# Fitting a minibinder to a response regulatory domain

A phenylalanine sits on a helix of our target, a response regulatory domain-containing protein from Alphaproteobacteria. Its aromatic ring has both hydrophobic and acidic neighbours, and nearby loops complete the site. The binder is a 65-residue miniprotein that meets this surface with two helices.

Target sequence: MPLSGKRILVVEDEPIIAFALEDMLLEDGADVVAVGSLEEGLDQAEAGVFDFAILDINLHGEKSYPIAFRLGSKGVRFVFASGYGDAEHPEELAHVTTLTKPYVLADIRNIAVGG

Starting binder: PSIEELRERIRILRALLFRLAEIYMLMKRSGEPPSEEIYRMFFEIAREIQRLKRELRRAEAAAAQ

Predicted complex (target, then binder):
């Protein structure tokens, strides 16, 4: 299993997308925590231990950047998923890989494995 | 059904589920609300995948005895 032993945080407010990501990552052997809100994502970023995270930029009208900053401070690798690939990030996050929706789910898998 | 047949069914349904997720993302990009039909189809496929996964786990456990 290419993701065996990896613990992955998915923060995605669209249930269809969250389910598809979780199902794919679980099939590859990962332990997955999937949450749908900024508050839940912050709770997980603070209390949890993760090897990788996938963050939707917009969560019910709020930006996920606070989650990204917390994960970054803990050295956790992550990527953004954007529904509209032209979103500007804060300067501190300009280097973060951003996948424009609709993305090929295999690209998420490859990035998770590669890191 | 055999373990191989269950795995193949799950693989096929997973591909459909992923395609629906991609279609949903396209609808969100265009600003359209997701149709009730897309949610219904997704939920039905997701439920069937979970049913088959339970059946597969049971079959794998029996084979390991």
């Amino acid at each position: 299993m290419p993701l065996s032993g990896k613990r992955i945080l998915v923060v995605e407010d669209e249930p269809i997308i969250a389910f598809a990501l979780e199902d794919m990552l679980l099939e590859d052997g990962a332990d997955v925590v999937a949450v749908g809100s900024l508050e839940e994502g912050l709770d997980q970023a603070e209390a949890g231990v993760f090897d990788f995270a996938i963050l939707d930029i917009n969560l019910h009208g709020e930006k996920s950047y606070p989650i990204a900053f917390r994960l970054g401070s803990k050295g956790v690798r992550f990527v953004f998923a954007s529904g509209y690939g032209d979103a500007e990030h804060p300067e501190e996050l300009a280097h973060v890989t951003t996948l424009t929706k609709p993305y090929v789910l295999a690209d998420i898998r490859n990035i998770a494995v590669g890191g | 059904p055999s373990i191989e047949e269950l795995r193949e069914r799950i693989r096929i349904l997973r591909a459909l589920l992923f395609r629906l997720a991609e279609i949903y993302m396209l609808m969100k990009r265009s600003g359209e609300p997701p149709s009730e039909e897309i949610y219904r189809m997704f939920f039905e496929i997701a439920r069937e995948i979970q049913r088959l996964k339970r059946e597969l786990r049971r079959a794998e456990a029996a084979a390991a005895q």

Every structure and binding effect described here is a computational prediction, not a measurement. Each trial mutates the best binder so far, which we call the parent sequence.

## Trial 1: p.Glu22Tyr

Q: Binder Glu22, on helix 1, only grazes the target loop from Pro102 to Leu105. Should I worry that p.Glu22Tyr might wreck binding?

A: No, it is predicted to enhance binding greatly. Tyr22 rests against target Pro102 and Tyr103, where a ring probably suits the nonpolar surface better than a charge does. Binder Phe43 also gains contact with target Pro15 and Phe19. The mutation joins the parent sequence.

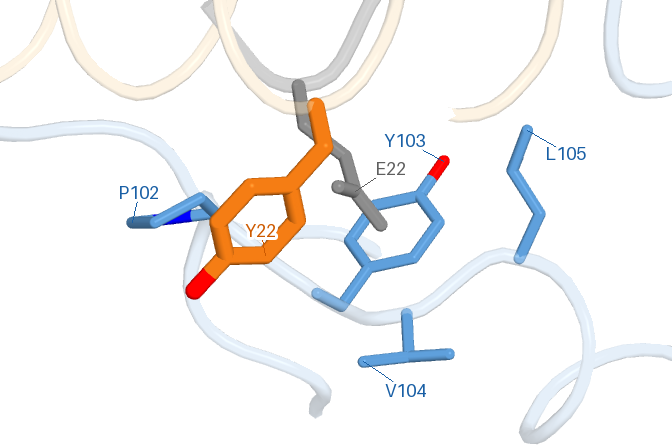
The p.Glu22Tyr site, with the old side chain in gray, the new one in orange, and target Pro102, Tyr103, Val104 and Leu105 in blue. Throughout, dashed lines are the polar contacts of just the one model drawn; a bond that most other predictions lack is treated as absent in the text.

## Trial 2: p.Met25Arg and p.Arg29Met

Q: On helix 1, binder Met25 nestles among target Ile17, Lys101, Pro102 and Tyr103, while binder Arg29 touches target Tyr84 and Pro102. Is p.Met25Arg with p.Arg29Met better, worse or a tie?

A: Far worse, by prediction. The binder can no longer be placed reliably. Burying a charge at position 25 is a plausible cause, though this trial cannot separate the mutations.

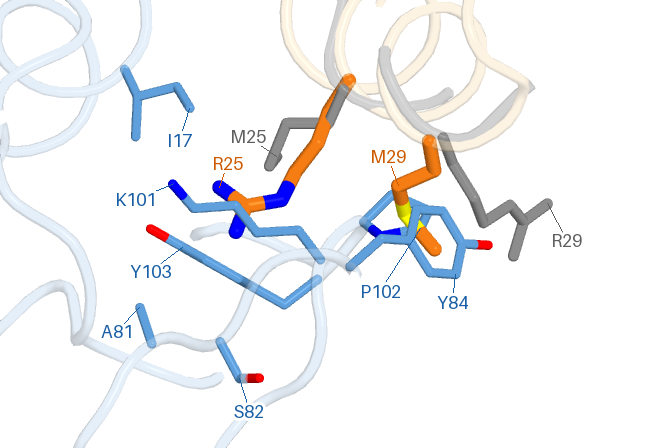
The p.Met25Arg and p.Arg29Met variant laid onto the parent's pose, near target Ile17, Tyr84, Pro102 and Tyr103.

## Trial 3: p.Tyr24Met and p.Met25Phe

Q: Beside binder Met25 and its niche, binder Tyr24 hydrogen-bonds to target Glu14 and leans on target Ile16 and Ile17. Does p.Tyr24Met with p.Met25Phe weaken the interaction?

A: Yes, the predicted interaction weakens sharply, and no trustworthy arrangement emerges. Losing the hydroxyl, forcing a rigid ring into methionine's place, or both could be responsible.

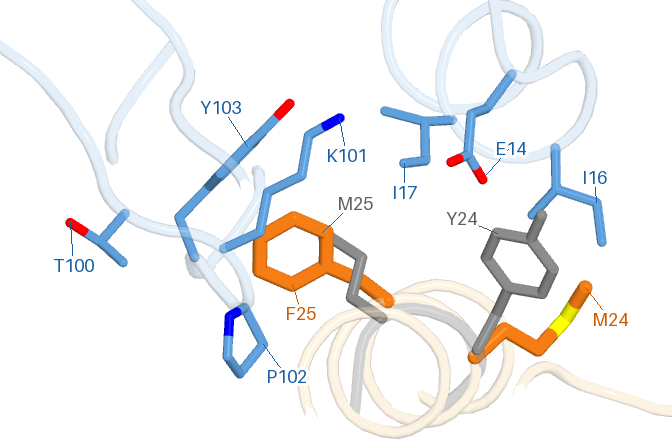
The p.Tyr24Met and p.Met25Phe variant laid onto the parent's pose, near target Glu14, Ile16, Ile17 and Pro102.

## Trial 4: p.Tyr22Glu and p.Phe43Val

Q: Binder Tyr22 lies against target Pro102 and Tyr103, and binder Phe43, on helix 2, covers target Pro15, Ile16 and Phe19. Is p.Tyr22Glu with p.Phe43Val cause for worry?

A: Yes, binding is predicted to worsen greatly, leaving the binder's position uncertain. Undoing the tyrosine gain probably contributes, while the smaller valine's share is unknown.

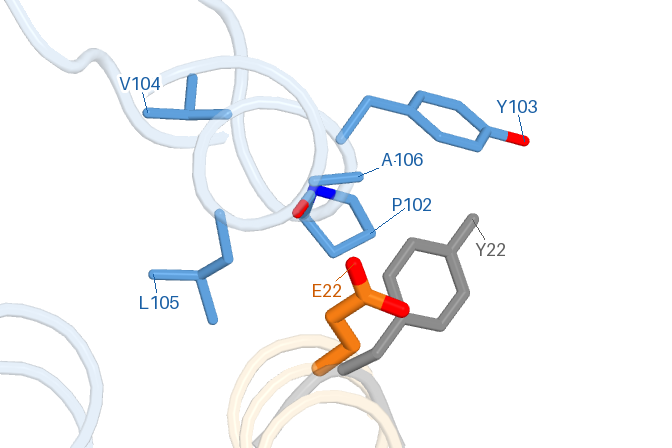
The p.Tyr22Glu site beside target Pro102 through Ala106.

## Trial 5: p.Leu17Phe

Q: Binder Leu17, on helix 1, touches target Phe19. Which tag fits p.Leu17Phe: better, worse or tie?

A: Worse, in the prediction. The new ring reaches target Ile16, Phe19 and Ala20, but binder Tyr24, Phe42 and Phe43 lose contact with target Ile17, Phe19 and Ile16, respectively. The extra bulk seems to disturb its neighbours.

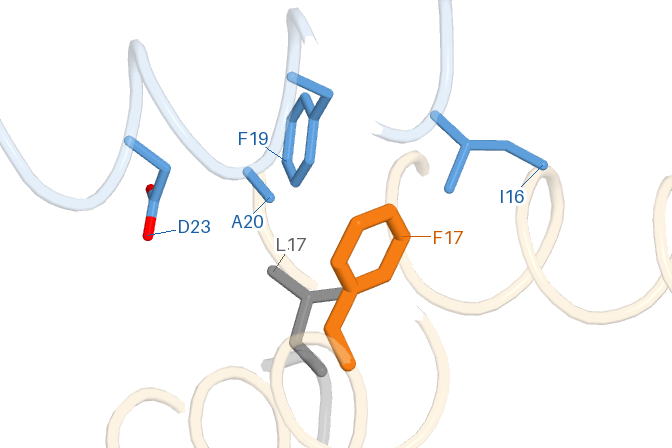
The p.Leu17Phe site with target Ile16, Phe19, Ala20 and Asp23.

## Trial 6: p.Tyr22Gln

Q: Binder Tyr22 rests on target Pro102 and Tyr103. Does p.Tyr22Gln loosen the binder's hold?

A: Yes, predicted binding is much weaker. Glutamine only skims the loop, as glutamate does. Since glutamine is neutral, tyrosine's advantage likely comes from its ring more than from removing a charge.

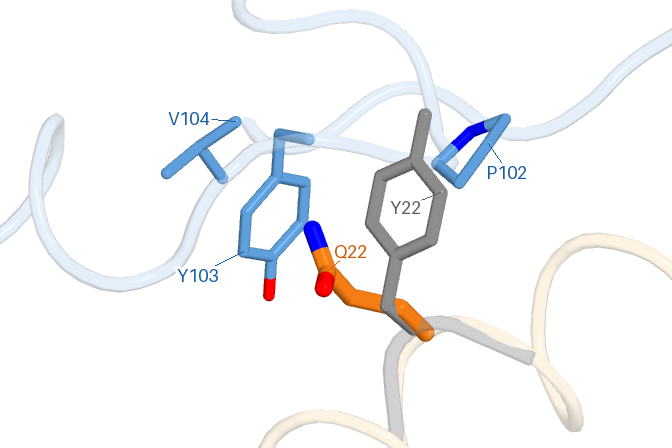
The p.Tyr22Gln site with target Pro102, Tyr103 and Val104.

## Trial 7: p.Phe43Trp

Q: Binder Phe43 covers target Pro15, Ile16 and Phe19. Should I fear that p.Phe43Trp spoils the fit?

A: No, it seems to leave predicted binding alone. Tryptophan meets the same residues, suggesting room for either ring. The parent sequence keeps Phe43.

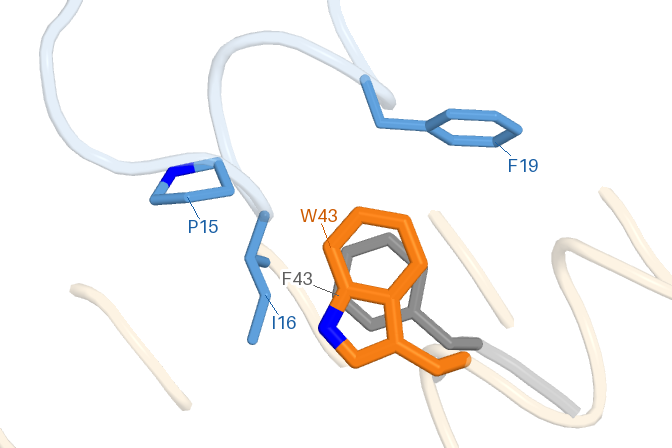
The p.Phe43Trp site with target Pro15, Ile16 and Phe19.

## Trial 8: p.Arg47Gly

Q: Binder Arg47, on helix 2, has no lasting contact with the target. Is p.Arg47Gly better, worse or a tie?

A: A predicted tie, so Arg47 stays. Glycine makes no steady contact either, and its tendency to destabilize helices carries no evident cost here.

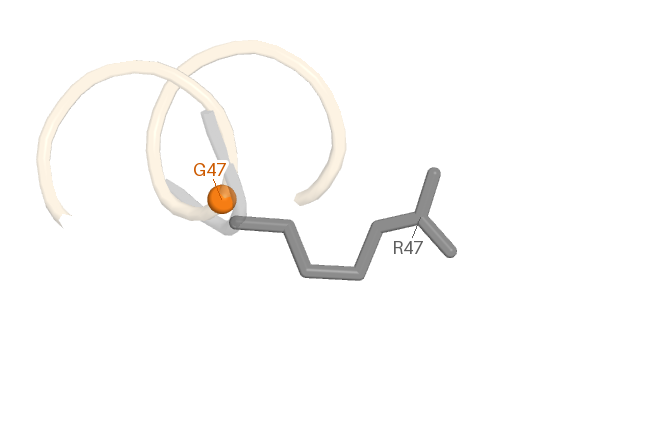
The p.Arg47Gly site, with no target residue close enough to draw.

## Trial 9: p.Arg14His and p.Phe43Trp

Q: Binder Arg14, on helix 1, forms a salt bridge with target Asp23 and touches target Glu27. Binder Phe43 meets target Pro15, Ile16 and Phe19. Does p.Arg14His with p.Phe43Trp weaken the interaction?

A: Yes, the computed interaction is far weaker, with no dependable placement. Because p.Phe43Trp alone ties, suspicion falls on histidine, which is shorter than arginine and mostly uncharged.

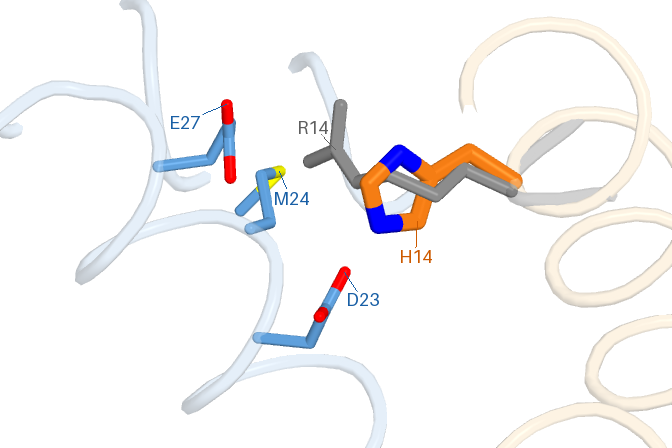
The p.Arg14His site laid onto the parent's pose, with target Asp23, Met24 and Glu27.

## Trial 10: p.Tyr22Gln and p.Tyr39Glu

Q: Binder Tyr22 contacts target Pro102 and Tyr103, and binder Tyr39, on helix 2, contacts target Ile16. Should p.Tyr22Gln with p.Tyr39Glu worry me?

A: Yes, binding is expected to suffer badly. Gln22 merely brushes the loop, Glu39 still reaches target Ile16, and binder Phe43 slips off target Pro15 and Phe19. Glutamine alone causes a large drop, so the effect of Glu39 is unclear.

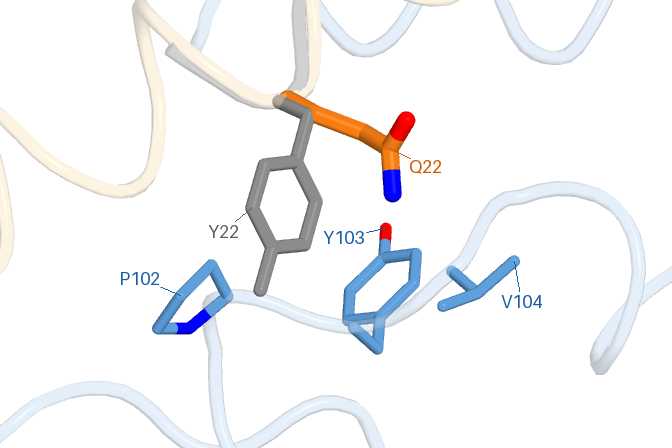
The p.Tyr22Gln site beside target Pro102, Tyr103 and Val104.

## Trial 11: p.Phe18Tyr

Q: Binder Phe18, on helix 1, sits against target Ala20, Met24 and Leu105. How would you tag p.Phe18Tyr: better, worse or tie?

A: Better, by prediction. Tyr18 stays against target Met24 and Leu105 and adds hydrogen bonds to target Asp23 and the Met24 backbone. These apparently outweigh the loss of binder Lys53's salt bridge to that aspartate. Tyr18 enters the parent sequence.

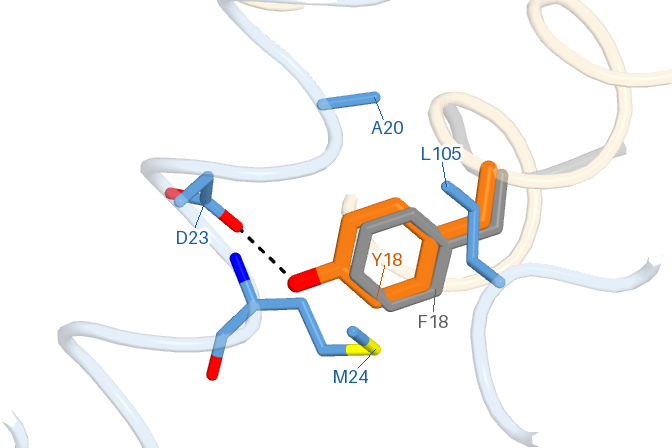
The p.Phe18Tyr site with target Ala20, Asp23, Met24 and Leu105.

## Trial 12: p.Tyr39Ile

Q: Binder Tyr39 leans on target Ile16. Does p.Tyr39Ile weaken the interaction?

A: No, the modelled interaction is essentially unaffected. Isoleucine keeps that contact, although binder Phe43 loses touch with target Pro15 and Phe19. A ring seems optional at position 39, but the parent sequence retains it.

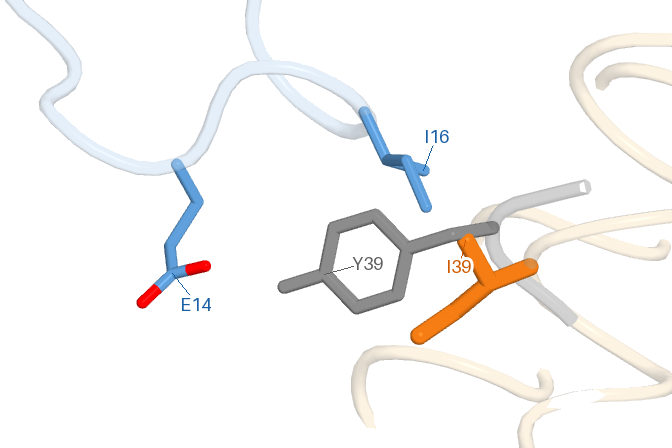
The p.Tyr39Ile site with target Glu14 and Ile16.

## Trial 13: p.Leu17Val

Q: Binder Leu17 meets target Phe19. Should I be nervous about p.Leu17Val?

A: Yes, binding is predicted to worsen. Valine keeps that contact, but binder Phe42 loses target Ala20, and binder Phe43 loses target Pro15 and Ile16. With both larger and smaller replacements faring worse, leucine may be the size that lets its neighbours settle.

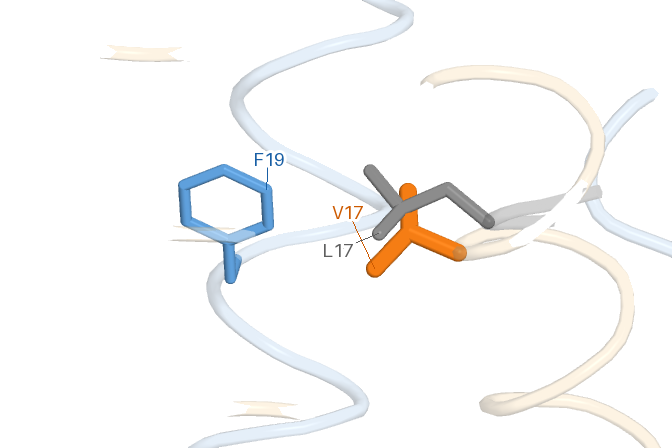
The p.Leu17Val site with target Phe19.

## Trial 14: p.Met25Lys

Q: Binder Met25 fits between target Ile17 and the target loop from Lys101 to Tyr103. Is p.Met25Lys better, worse or a tie?

A: Far worse, as computed, and the binder finds no convincing position. Lysine resembles methionine in length and flexibility, so the likely problem is positive charge in a largely nonpolar niche, which would also fit the arginine variant.

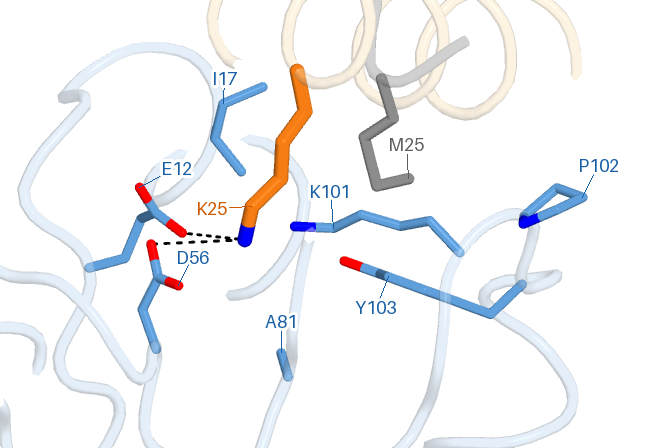
The p.Met25Lys variant laid onto the parent's pose, near target Ile17, Lys101, Pro102 and Tyr103.

## Trial 15: p.Phe43Trp and p.Ile49Phe

Q: On helix 2, binder Phe43 covers target Pro15, Ile16 and Phe19, while binder Ile49 has no steady target partner. Does p.Phe43Trp with p.Ile49Phe weaken the interaction?

A: No, the predicted interaction tightens. Trp43 keeps the same partners, and Phe49 reaches target Phe19 and Asp23. Binder Gln50 also meets target Phe19, while binder Leu17 loses it. The tie for tryptophan alone, in an earlier parent sequence, points toward Phe49, though the two may cooperate. Both are carried forward.

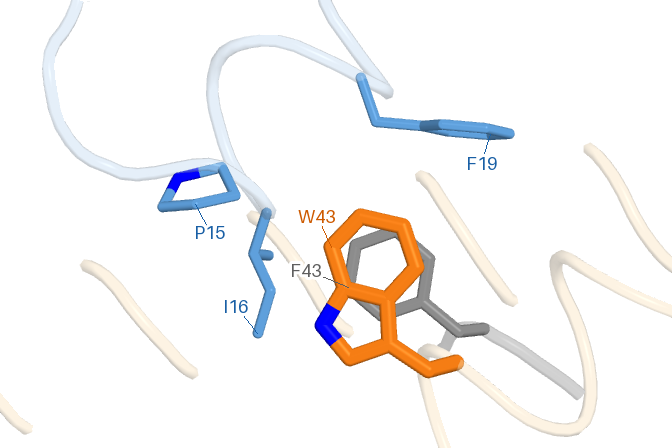
The p.Phe43Trp site beside target Pro15, Ile16 and Phe19.

## Trial 16: p.Arg14Gln and p.Ala21Ile

Q: On helix 1, binder Arg14 now forms salt bridges with target Asp23 and Glu27, and binder Ala21 grazes target Ile16 and Ala20. Should I worry about p.Arg14Gln with p.Ala21Ile?

A: Yes, predicted binding worsens. Gln14 hydrogen-bonds to both acids and Ile21 presses against target Ile16, Ile17 and Ala20, but binder Tyr18 loses its hold on target Met24. Lost charge pairing or crowding by isoleucine could each explain the decline.

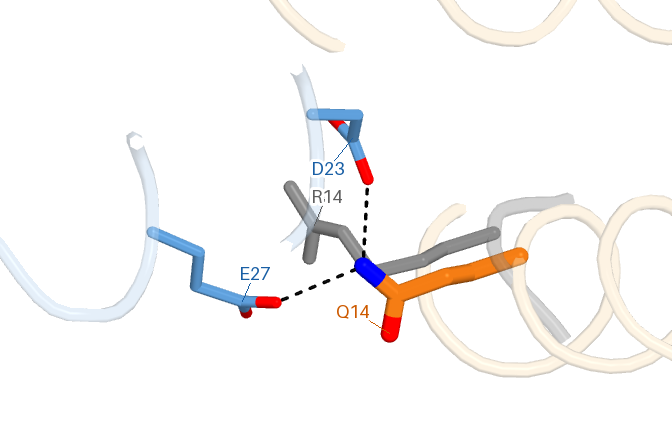
The p.Arg14Gln site with target Asp23 and Glu27.

## Trial 17: p.Gln50Met

Q: Binder Gln50, on helix 2, touches target Phe19. Does p.Gln50Met come out better, worse or tied?

A: Tied, in the prediction. Methionine touches the same ring, suggesting that polarity matters little here. Gln50 stays.

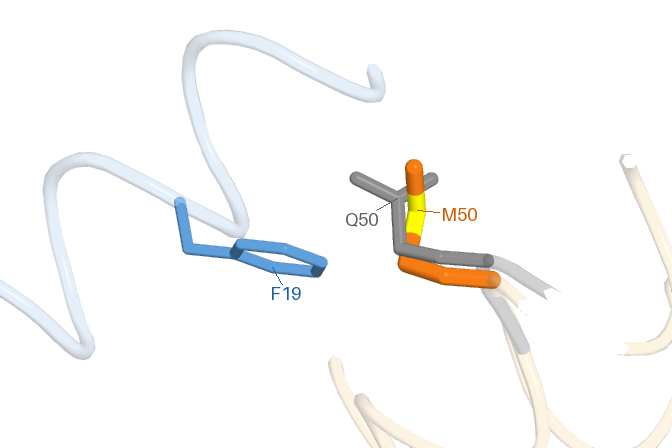
The p.Gln50Met site with target Phe19.

## Trial 18: p.Met41Glu

Q: Binder Met41, on helix 2, makes no persistent target contact. Does p.Met41Glu weaken the interaction?

A: No, computed binding is about the same, probably because glutamate also stays clear of the target. The parent sequence keeps Met41.

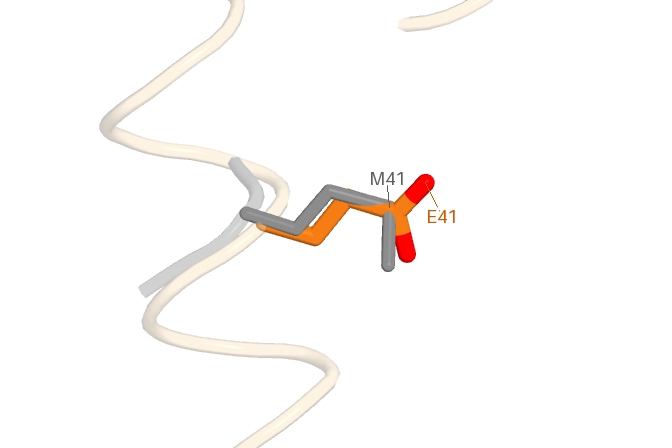
The p.Met41Glu site, with no target residue near enough to show.

## The resulting design

The best design carries p.Phe18Tyr, p.Glu22Tyr, p.Phe43Trp and p.Ile49Phe, and is predicted to bind far better than the starting binder.

Final sequence: PSIEELRERIRILRALLYRLAYIYMLMKRSGEPPSEEIYRMFWEIAREFQRLKRELRRAEAAAAQ

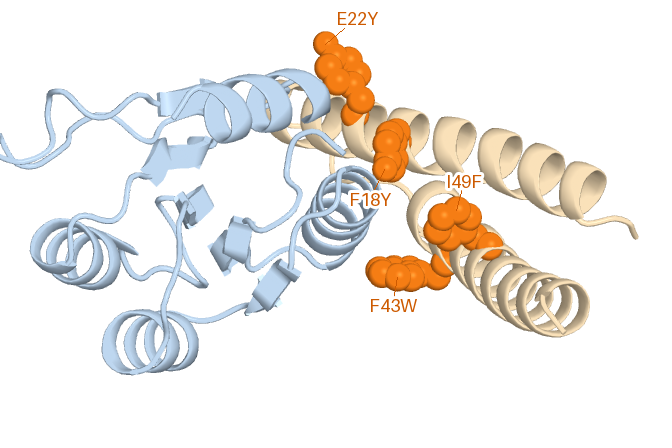
The whole final complex, with the target in pale blue, the binder in pale orange and the side chains that differ from the start as orange spheres.

## What this target wants

On binder helix 1, the predictions favor an aromatic ring at position 22 against target Pro102 and Tyr103, and methionine at 25 between that loop and target Ile17. They prefer tyrosine at 18, which combines nonpolar contact with hydrogen bonding to target Asp23 and the Met24 backbone. Binder Arg14 pairs with target Asp23 and Glu27, and binder Tyr24 bonds to target Glu14. Both look worth keeping, though the evidence comes from double mutations.

On helix 2, the favored design gathers aromatic side chains at 42, 43 and 49 around target Phe19. Binder positions 39, 41, 47 and 50 each tolerate the single substitution tried.

The predictions argue against positive charge at binder position 25, glutamate or glutamine at 22, and replacing leucine at 17 with bulkier phenylalanine or shorter valine. They also suggest judging a new side chain by what happens to its neighbours, since a contact gained in one place can cost others nearby.